The binder covered a broad, largely hydrophobic surface of the bacterial addiction module toxin RelE, formed by several strands and the helices and loops around them. The 70-residue minibinder laid two helices across this surface, and the long loop between them ran alongside a target strand.

Target sequence: MKLQYRPAAISDIGKPSDYIADVLKNRSAANRLKSKILAGVSLLGDNPYMGTPLSSRYDGVPEDIRFLVISKQLVFYKVTETGIEVIRVLDGRTDYLVHLFGAEEPE

Starting binder sequence: MSLREAYRRLARRLRRLIRENGEEYREWYRRYEEDDDDEIYPPSGFSPAEEIFVLAGILVLLASLIEEEQ

Structure prediction before any mutation:
């Protein structure tokens, strides 16, 4: 079973770790978070269908993308012929994201 | 339905959820962030606070996919 990461997913995993290390001054906690995410993705590789399809709840979304929570992160991935491909690893909690959605007013 | 249309619909839903449940979401998230919870789980049902959390992530995902399509 192959585990593949899109470049954006690699960047996503690094950002929470950088915040903990740099802002909270706790490099040990930053390393633990990264390790927990990677371990959780490895377990997902053993159980590729354990995530919830986006399409099971929402219309118009890609039908081949699934998600689950790993260590407080939303992990979005696809099941491939040989394993999984991790697309994004996102924390939806930031006030910045809420502000962006408000500023991008739908018309 | 295009991804752009799905994004717009879900963004409206998220804004409604935040307007109606924003204080509950902040309290939920504060407690959630304080928990030392390492669980791995597929969310199958949501409280409004949990849906805000999940839907914010979905919108970021959709935005990146839309950008890739150009």
């Amino acid at each position: 079973m192959k585990l593949q990461y899109r470049p954006a997913a690699i960047s996503d995993i690094g950002k929470p770790s950088d915040y903990i290390a740099d802002v909270l001054k706790n490099r040990s906690a930053a390393n633990r978070l990264k390790s927990k995410i990677l371990a959780g993705v490895s377990l997902l590789g053993d159980n590729p269908y354990m995530g919830t399809p986006l399409s099971s709840r929402y219309d118009g979304v890609p039908e081949d993308i699934r998600f689950l929570v790993i260590s407080k992160q939303l992990v979005f991935y696809k099941v491939t012929e040989t394993g999984i491909e991790v697309i994004r690893v996102l924390d939806g909690r930031t006030d910045y994201l809420v502000h962006l959605f408000g500023a991008e007013e739908p018309e | 339905m295009s991804l752009r249309e799905a994004y717009r619909r879900l963004a409206r839903r998220l804004r409604r959820l935040i307007r109606e449940n924003g204080e509950e979401y902040r309290e939920w998230y504060r407690r959630y962030e304080e928990d030392d919870d390492d669980e791995i789980y597929p969310p199958s049902g949501f409280s409004p606070a949990e849906e805000i959390f999940v839907l914010a992530g979905i919108l970021v995902l959709l935005a990146s996919l839309i950008e890739e399509e150009q």

However plausible, the structures and binding effects described here were computed, not measured. Each design made substitutions in the best binder so far, called the working design.

## Design 1: p.Arg13Lys

Binder Arg13, in the first helix, only grazed target Tyr58. With p.Arg13Lys, predicted affinity stayed about level, and the substitution was not kept. The lysine rested against Tyr58, but exchanging one flexible cation for another probably altered little.

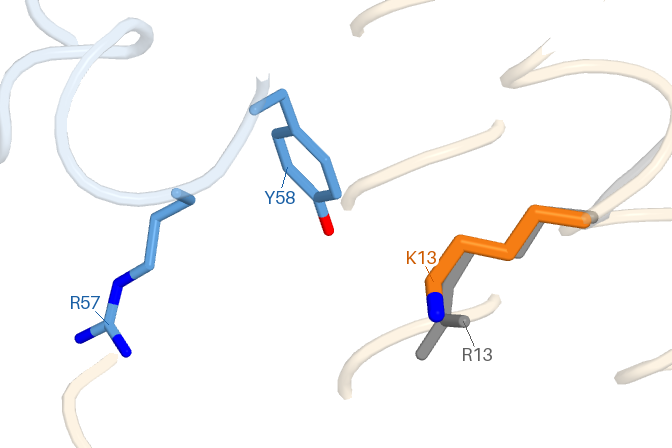
The p.Arg13Lys site, with the old side chain in gray, the new one in orange, and target Arg57 and Tyr58 in blue. The close-ups each come from a single predicted structure, whose polar contacts are dashed; the text goes by what most predictions agree on, which may be fewer bonds.

## Design 2: p.Phe46Ala

In the binder's loop, p.Phe46Ala removed a ring that lay against target Arg57 and Phe67. The result was a predicted gain, and this became the working design. Ala46 made no lasting target contact, but binder Pro43 gained a backbone hydrogen bond to target Arg57 and a contact with target Leu68. Removing the ring may have let the loop settle closer.

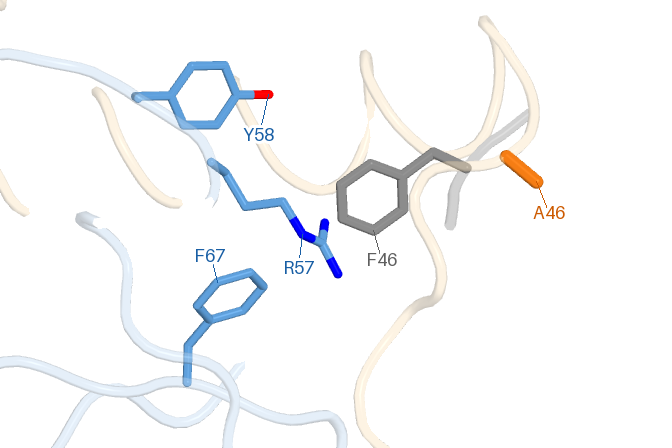
The p.Phe46Ala site beside target Arg57, Tyr58 and Phe67.

## Design 3: p.Asp38Glu, p.Ile52Asp and p.Val60Leu

Binder Asp38, in the loop, formed a salt bridge with target Lys36. In the binder's second helix, Ile52 had no stable target contact and Val60 touched target Leu90. Substituting all three caused a large predicted loss, and the set was discarded.

Glu38 and Leu60 retained their partners, while binder Glu51 lost its hydrogen bond to target Tyr58. Aspartate is charged and a poor helix former, so Asp52 may have unsettled the binder's hydrophobic helix, although no substitution was tested alone.

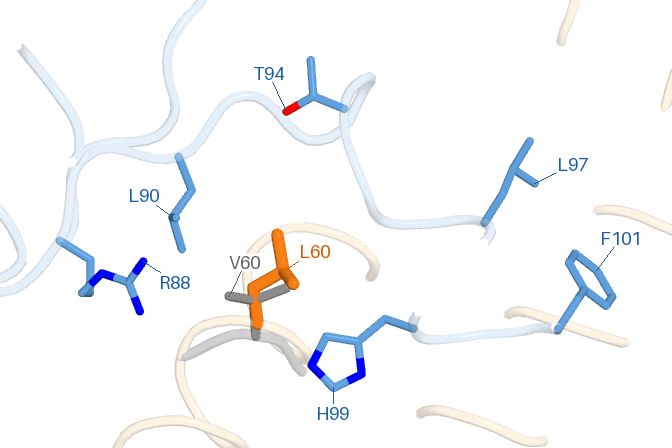
The p.Val60Leu site, with target residues including Arg88, Leu90 and His99.

## Design 4: p.Gly57Leu

Binder Gly57, in the second helix, scarcely reached target Leu74, Phe76 and Leu90. The modelled interaction was about as strong with p.Gly57Leu, so glycine stayed. Leucine contacted all three and target Thr94, but binder Phe53 lost its contact with Leu74. One hydrophobic contact may simply have displaced another.

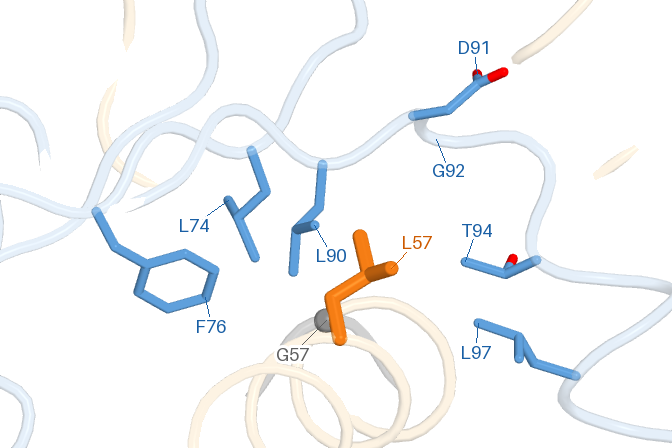
The p.Gly57Leu site, with target residues including Leu74, Phe76, Leu90 and Thr94.

## Design 5: p.Leu61Tyr

Further along that helix, binder Leu61 sat against target Ile65 and Phe76. Predicted affinity fell with p.Leu61Tyr, and leucine was retained. Tyrosine kept both contacts and also reached target Leu54 and Arg88, but binder Leu3, Glu51 and Glu68 lost their respective interactions with target Pro62, Tyr58 and Arg6. The bulkier, more polar ring probably fitted poorly enough to shift the binder.

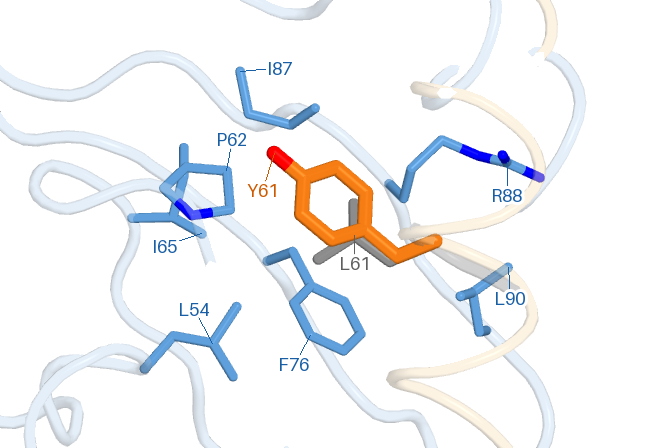
The p.Leu61Tyr site, with target residues including Leu54, Ile65, Phe76 and Arg88.

## Design 6: p.Met1Gln, p.Arg13Phe and p.Phe53Val

The binder's terminal Met1 touched target Asp59 and Gly60, its Arg13 brushed target Tyr58, and its Phe53, in the second helix, covered target Leu74 and Gly92. Together the substitutions weakened the modelled interaction and were dropped.

Neither Gln1 nor Phe13 held a target contact, and Val53 hardly reached the ring's former partners. Lost hydrophobic contact at position 1 or 53 was a plausible cause, but the effects could not be separated.

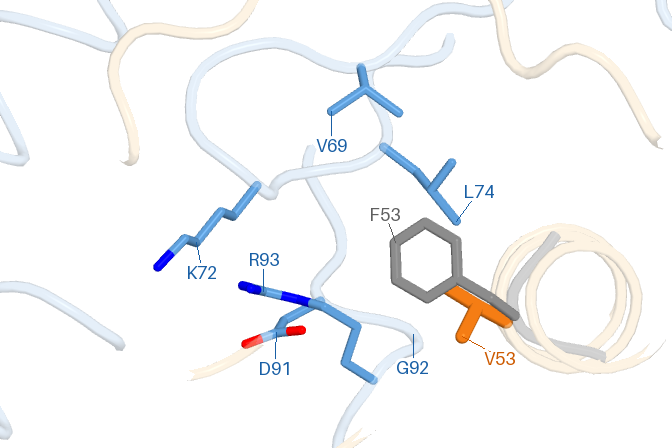
The p.Phe53Val site, with target residues including Leu74, Gly92 and Arg93.

## Design 7: p.Tyr29Val, p.Tyr32Met and p.Ile58Val

In the binder's first helix, Tyr29 skimmed the target loop from Asp91 to Arg93, while Tyr32 touched target Lys72 and made a backbone hydrogen bond to it. Binder Ile58, in the second helix, met target Leu54, Tyr58 and Phe76. Predicted affinity rose, and all three substitutions entered the working design.

Val29 and Met32 both contacted target Arg93, as did binder Phe53, while Met32 and Val58 preserved the earlier interactions. Smaller side chains may have let the helices close around this target loop, though no single substitution could be credited. The gain came despite loss of the hydrogen bond from binder Glu51 to target Tyr58.

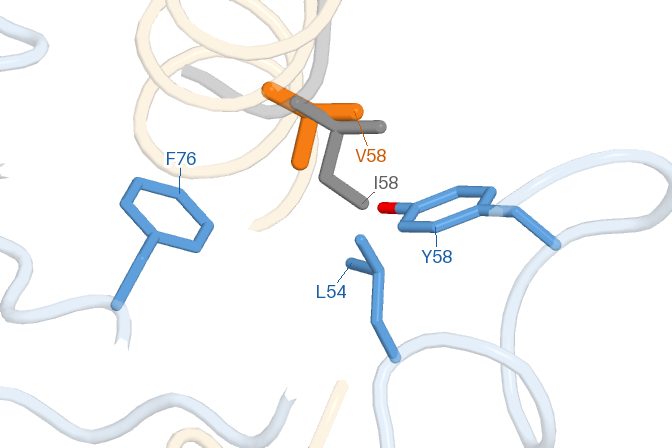
The p.Ile58Val site beside target Leu54, Tyr58 and Phe76.

## Design 8: p.Ala56Asn

Binder Ala56, in the second helix, lay against target Gly92 and Tyr96. The substitution p.Ala56Asn brought no clear predicted change and was not adopted. Asparagine formed hydrogen bonds to the backbone of target Gly92 and Thr94 but gave up Tyr96. The new bonds may only have repaid that loss and the cost of stripping water from an amide.

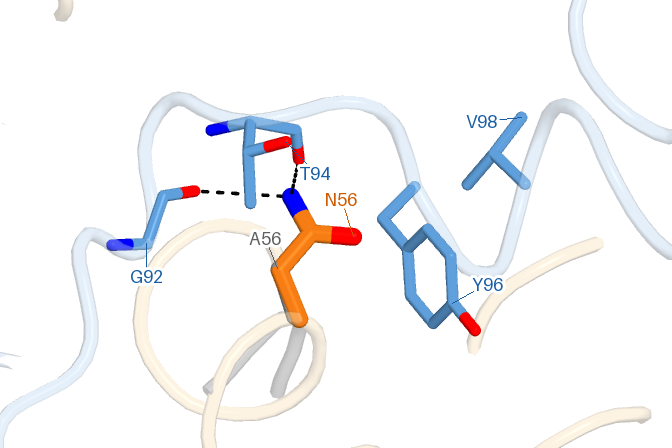
The p.Ala56Asn site beside target Gly92, Thr94, Tyr96 and Val98.

## Design 9: p.Phe53Ser

Binder Phe53 now spanned target Leu74, Gly92 and Arg93. Replacing it with serine gave a predicted loss, so the ring stayed. Serine made only glancing contact with those residues, and binder Met32 no longer nestled against target Lys72 and Arg93. Consistent with the valine in design 6, this suggested that the site needed a large hydrophobic side chain.

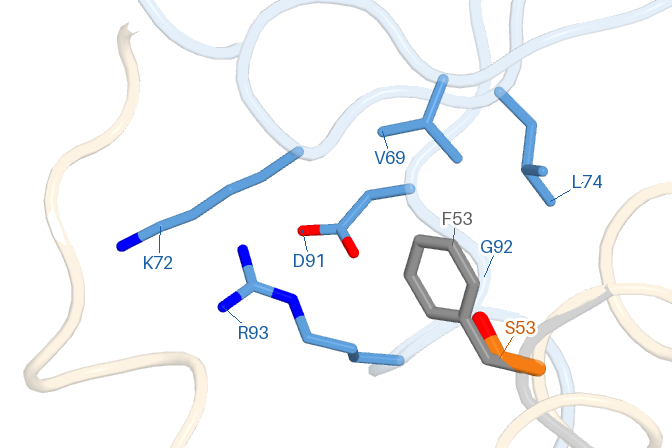
The p.Phe53Ser site, with target residues including Lys72, Leu74, Gly92 and Arg93.

## Design 10: p.Glu39Gly

In the loop, binder Glu39 shared a backbone-to-backbone hydrogen bond with target Ser71. Predicted affinity hardly moved with p.Glu39Gly, and the working design stood. Glycine made the same bond, which requires no side chain and probably explains the tolerance.

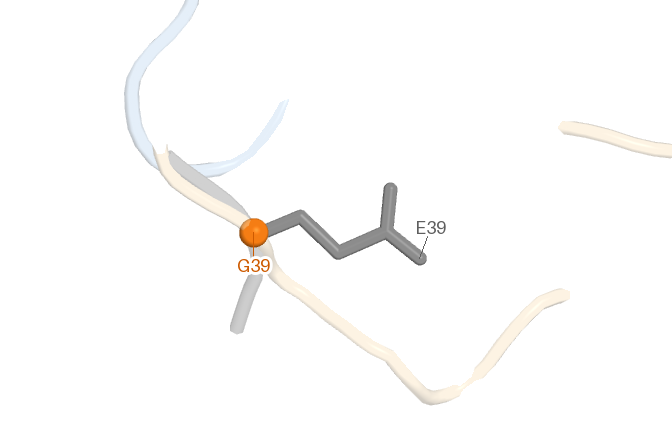
The p.Glu39Gly site, with no target residue near enough to be drawn.

## Design 11: p.Arg4Gln, p.Leu55Met and p.Val60Ile

Binder Arg4, early in the first helix, grazed target Pro106, while binder Leu55 and Val60 touched target Tyr58 and the Leu90, Asp95 and His99 group, respectively. The combination left the modelled interaction essentially unchanged and was set aside.

Gln4 had no persistent contact, Met55 kept Tyr58, and Ile60 kept only Leu90. Binder Glu51 gained a salt bridge to target Arg57 and a hydrogen bond to Tyr58. The conservative hydrophobic exchanges probably preserved what mattered.

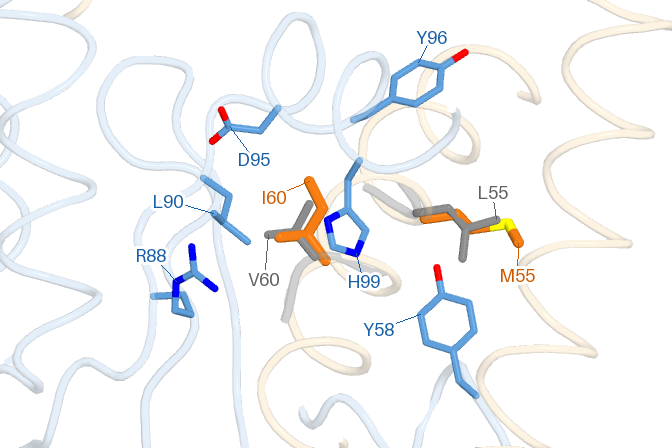
The p.Val60Ile and p.Leu55Met sites, with target residues including Tyr58 and Leu90.

## Design 12: p.Val60Gln

The substitution p.Val60Gln put a polar side chain where binder Val60 met target Leu90, Asp95 and His99. Neither a predicted gain nor a loss was evident, and valine remained. Glutamine kept Leu90 and hydrogen-bonded to the backbone of target Asp91, while binder Glu68 lost its salt bridge to target Arg6. These changes may have balanced out.

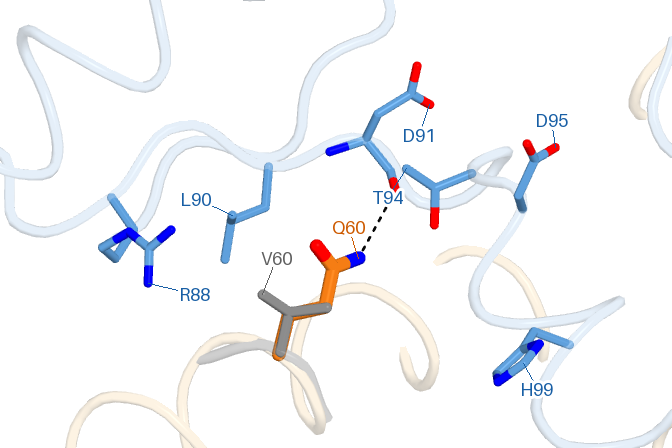
The p.Val60Gln site, with target residues including Leu90, Asp91, Asp95 and His99.

## Design 13: p.Tyr25Gly

Binder Tyr25, in the first helix, hydrogen-bonded to the backbone of target Gly92 and leaned against target Tyr96. With p.Tyr25Gly, predicted affinity fell sharply, and tyrosine was retained. Glycine made neither interaction, and binder Ala56 also lost contact with Gly92. The tyrosine probably anchored this target loop, although glycine's flexibility could also have destabilized the binder's helix.

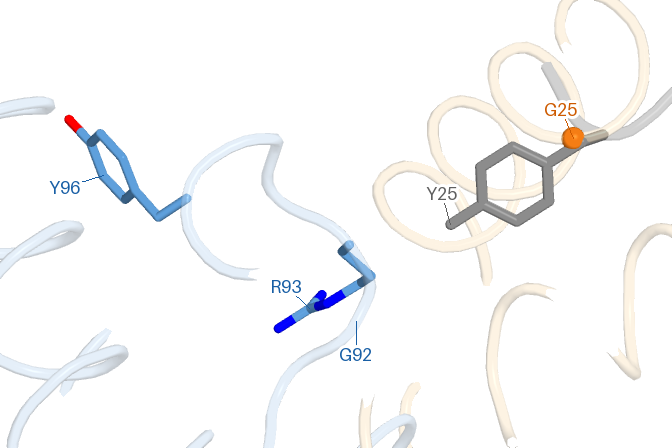
The p.Tyr25Gly site beside target Gly92, Arg93 and Tyr96.

## Design 14: p.Ser44Gly, p.Ala56Asn and p.Val60Gln

Binder Ser44, in the loop, lightly touched target Arg57. Binder Ala56 met target Gly92 and Tyr96, and binder Val60 met target Leu90, Asp95 and His99. Predicted affinity held steady, and none of the substitutions was carried forward.

Gly44 had no regular contact, Asn56 again bonded to the backbone of target Gly92 and Thr94, and Gln60 touched Leu90 and Tyr96. As before, polar replacements seemed to trade contacts without net benefit.

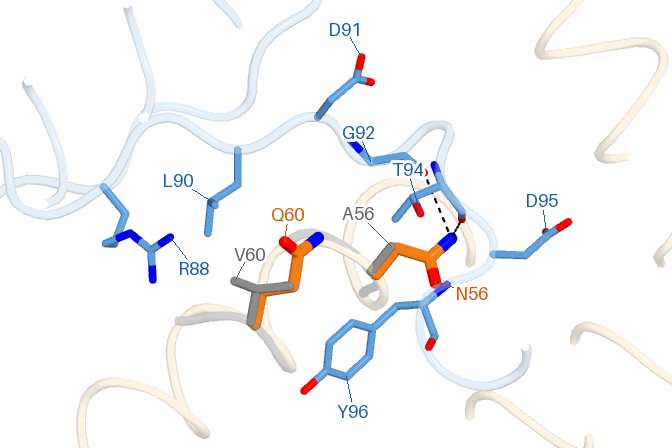
The p.Val60Gln and p.Ala56Asn sites, with target residues including Leu90, Gly92, Thr94 and Tyr96.

## Design 15: p.Pro42Ala, p.Val60Gln and p.Ala63Gln

Binder Pro42, in the loop, skirted target Met50, Thr52 and Leu68. In the binder's second helix, Val60 contacted target Leu90, Asp95 and His99, while Ala63 had no consistent partner. The modelled interaction proved similar in strength, leaving the working design in place.

Ala42 remained marginal, Gln63 found no partner, and Gln60 touched Leu90 and bonded to the backbone of target Asp91. Positions 42 and 63 probably engaged the target too little to matter much.

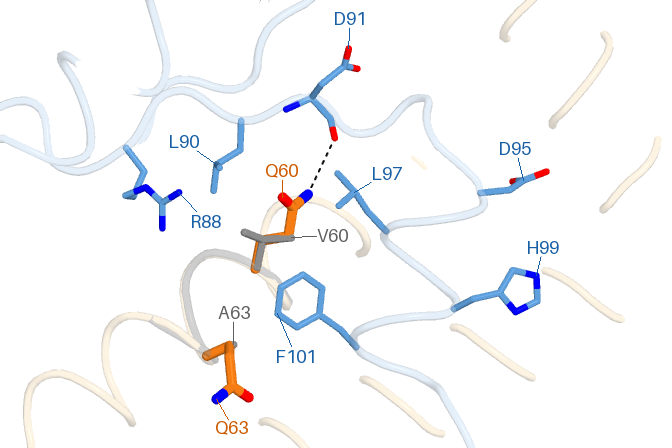
The p.Val60Gln and p.Ala63Gln sites, with target residues including Arg88, Leu90 and Asp91.

## Design 16: p.Val54Ile

Binder Val54, in the second helix, contacted target Tyr58 and Phe67. The substitution p.Val54Ile was about neutral for predicted affinity and was not kept. Isoleucine held only Phe67, while new contacts appeared elsewhere, including one between binder Ile40 and target Met50. The extra carbon apparently redistributed contacts without improving the fit.

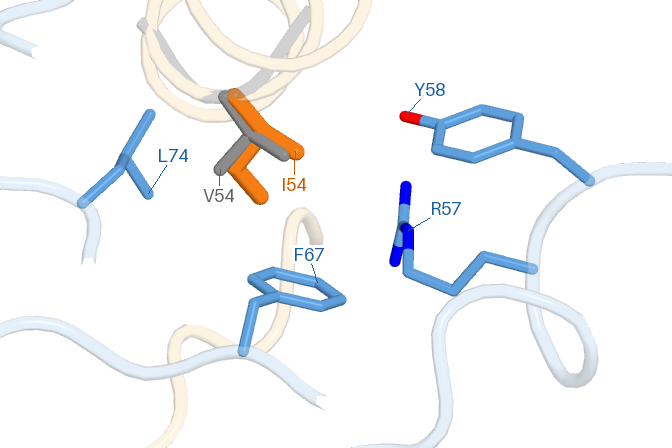
The p.Val54Ile site beside target Arg57, Tyr58, Phe67 and Leu74.

## The best design and its interface

Design 7 was the best overall. It carried p.Tyr29Val, p.Tyr32Met, p.Phe46Ala and p.Ile58Val, and showed a large predicted gain over the starting binder, with a confidently modelled interface.

Final binder sequence: MSLREAYRRLARRLRRLIRENGEEYREWVRRMEEDDDDEIYPPSGASPAEEIFVLAGVLVLLASLIEEEQ

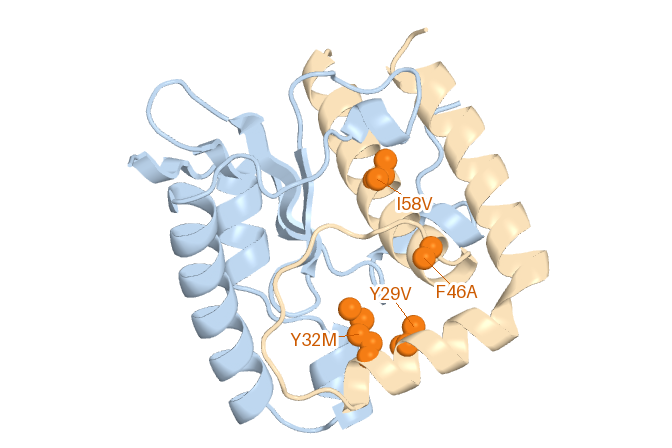
The whole final complex, with the target in pale blue, the binder in pale orange, and side chains that differ from the start as orange spheres.

Against RelE, the predictions favored a hydrophobic second helix: a large ring at binder position 53 against target Leu74, Gly92 and Arg93, compact aliphatic residues at 54 and 58 near target Tyr58, Phe67 and Phe76, and leucine at 61 against target Ile65 and Phe76. In the first helix they strongly favored tyrosine over glycine at 25, facing target Gly92 and Tyr96. Binder Val29 and Met32, beside target Arg93, were favored as a set with Val58. The binder's loop hydrogen-bonded through its backbone to target Arg57, Val69, Ser71 and Lys72, and fared better with a small side chain at 46.

The predictions argued against shrinking binder residue 25 or 53, placing tyrosine at 61 and, less certainly, introducing aspartate at 52. Extra bulk at 57 and new hydrogen bonds at 56 or 60 were tolerated without predicted benefit. What the predictions favored was keeping the two aromatic anchors, binder Tyr25 and Phe53, with modestly sized side chains around them.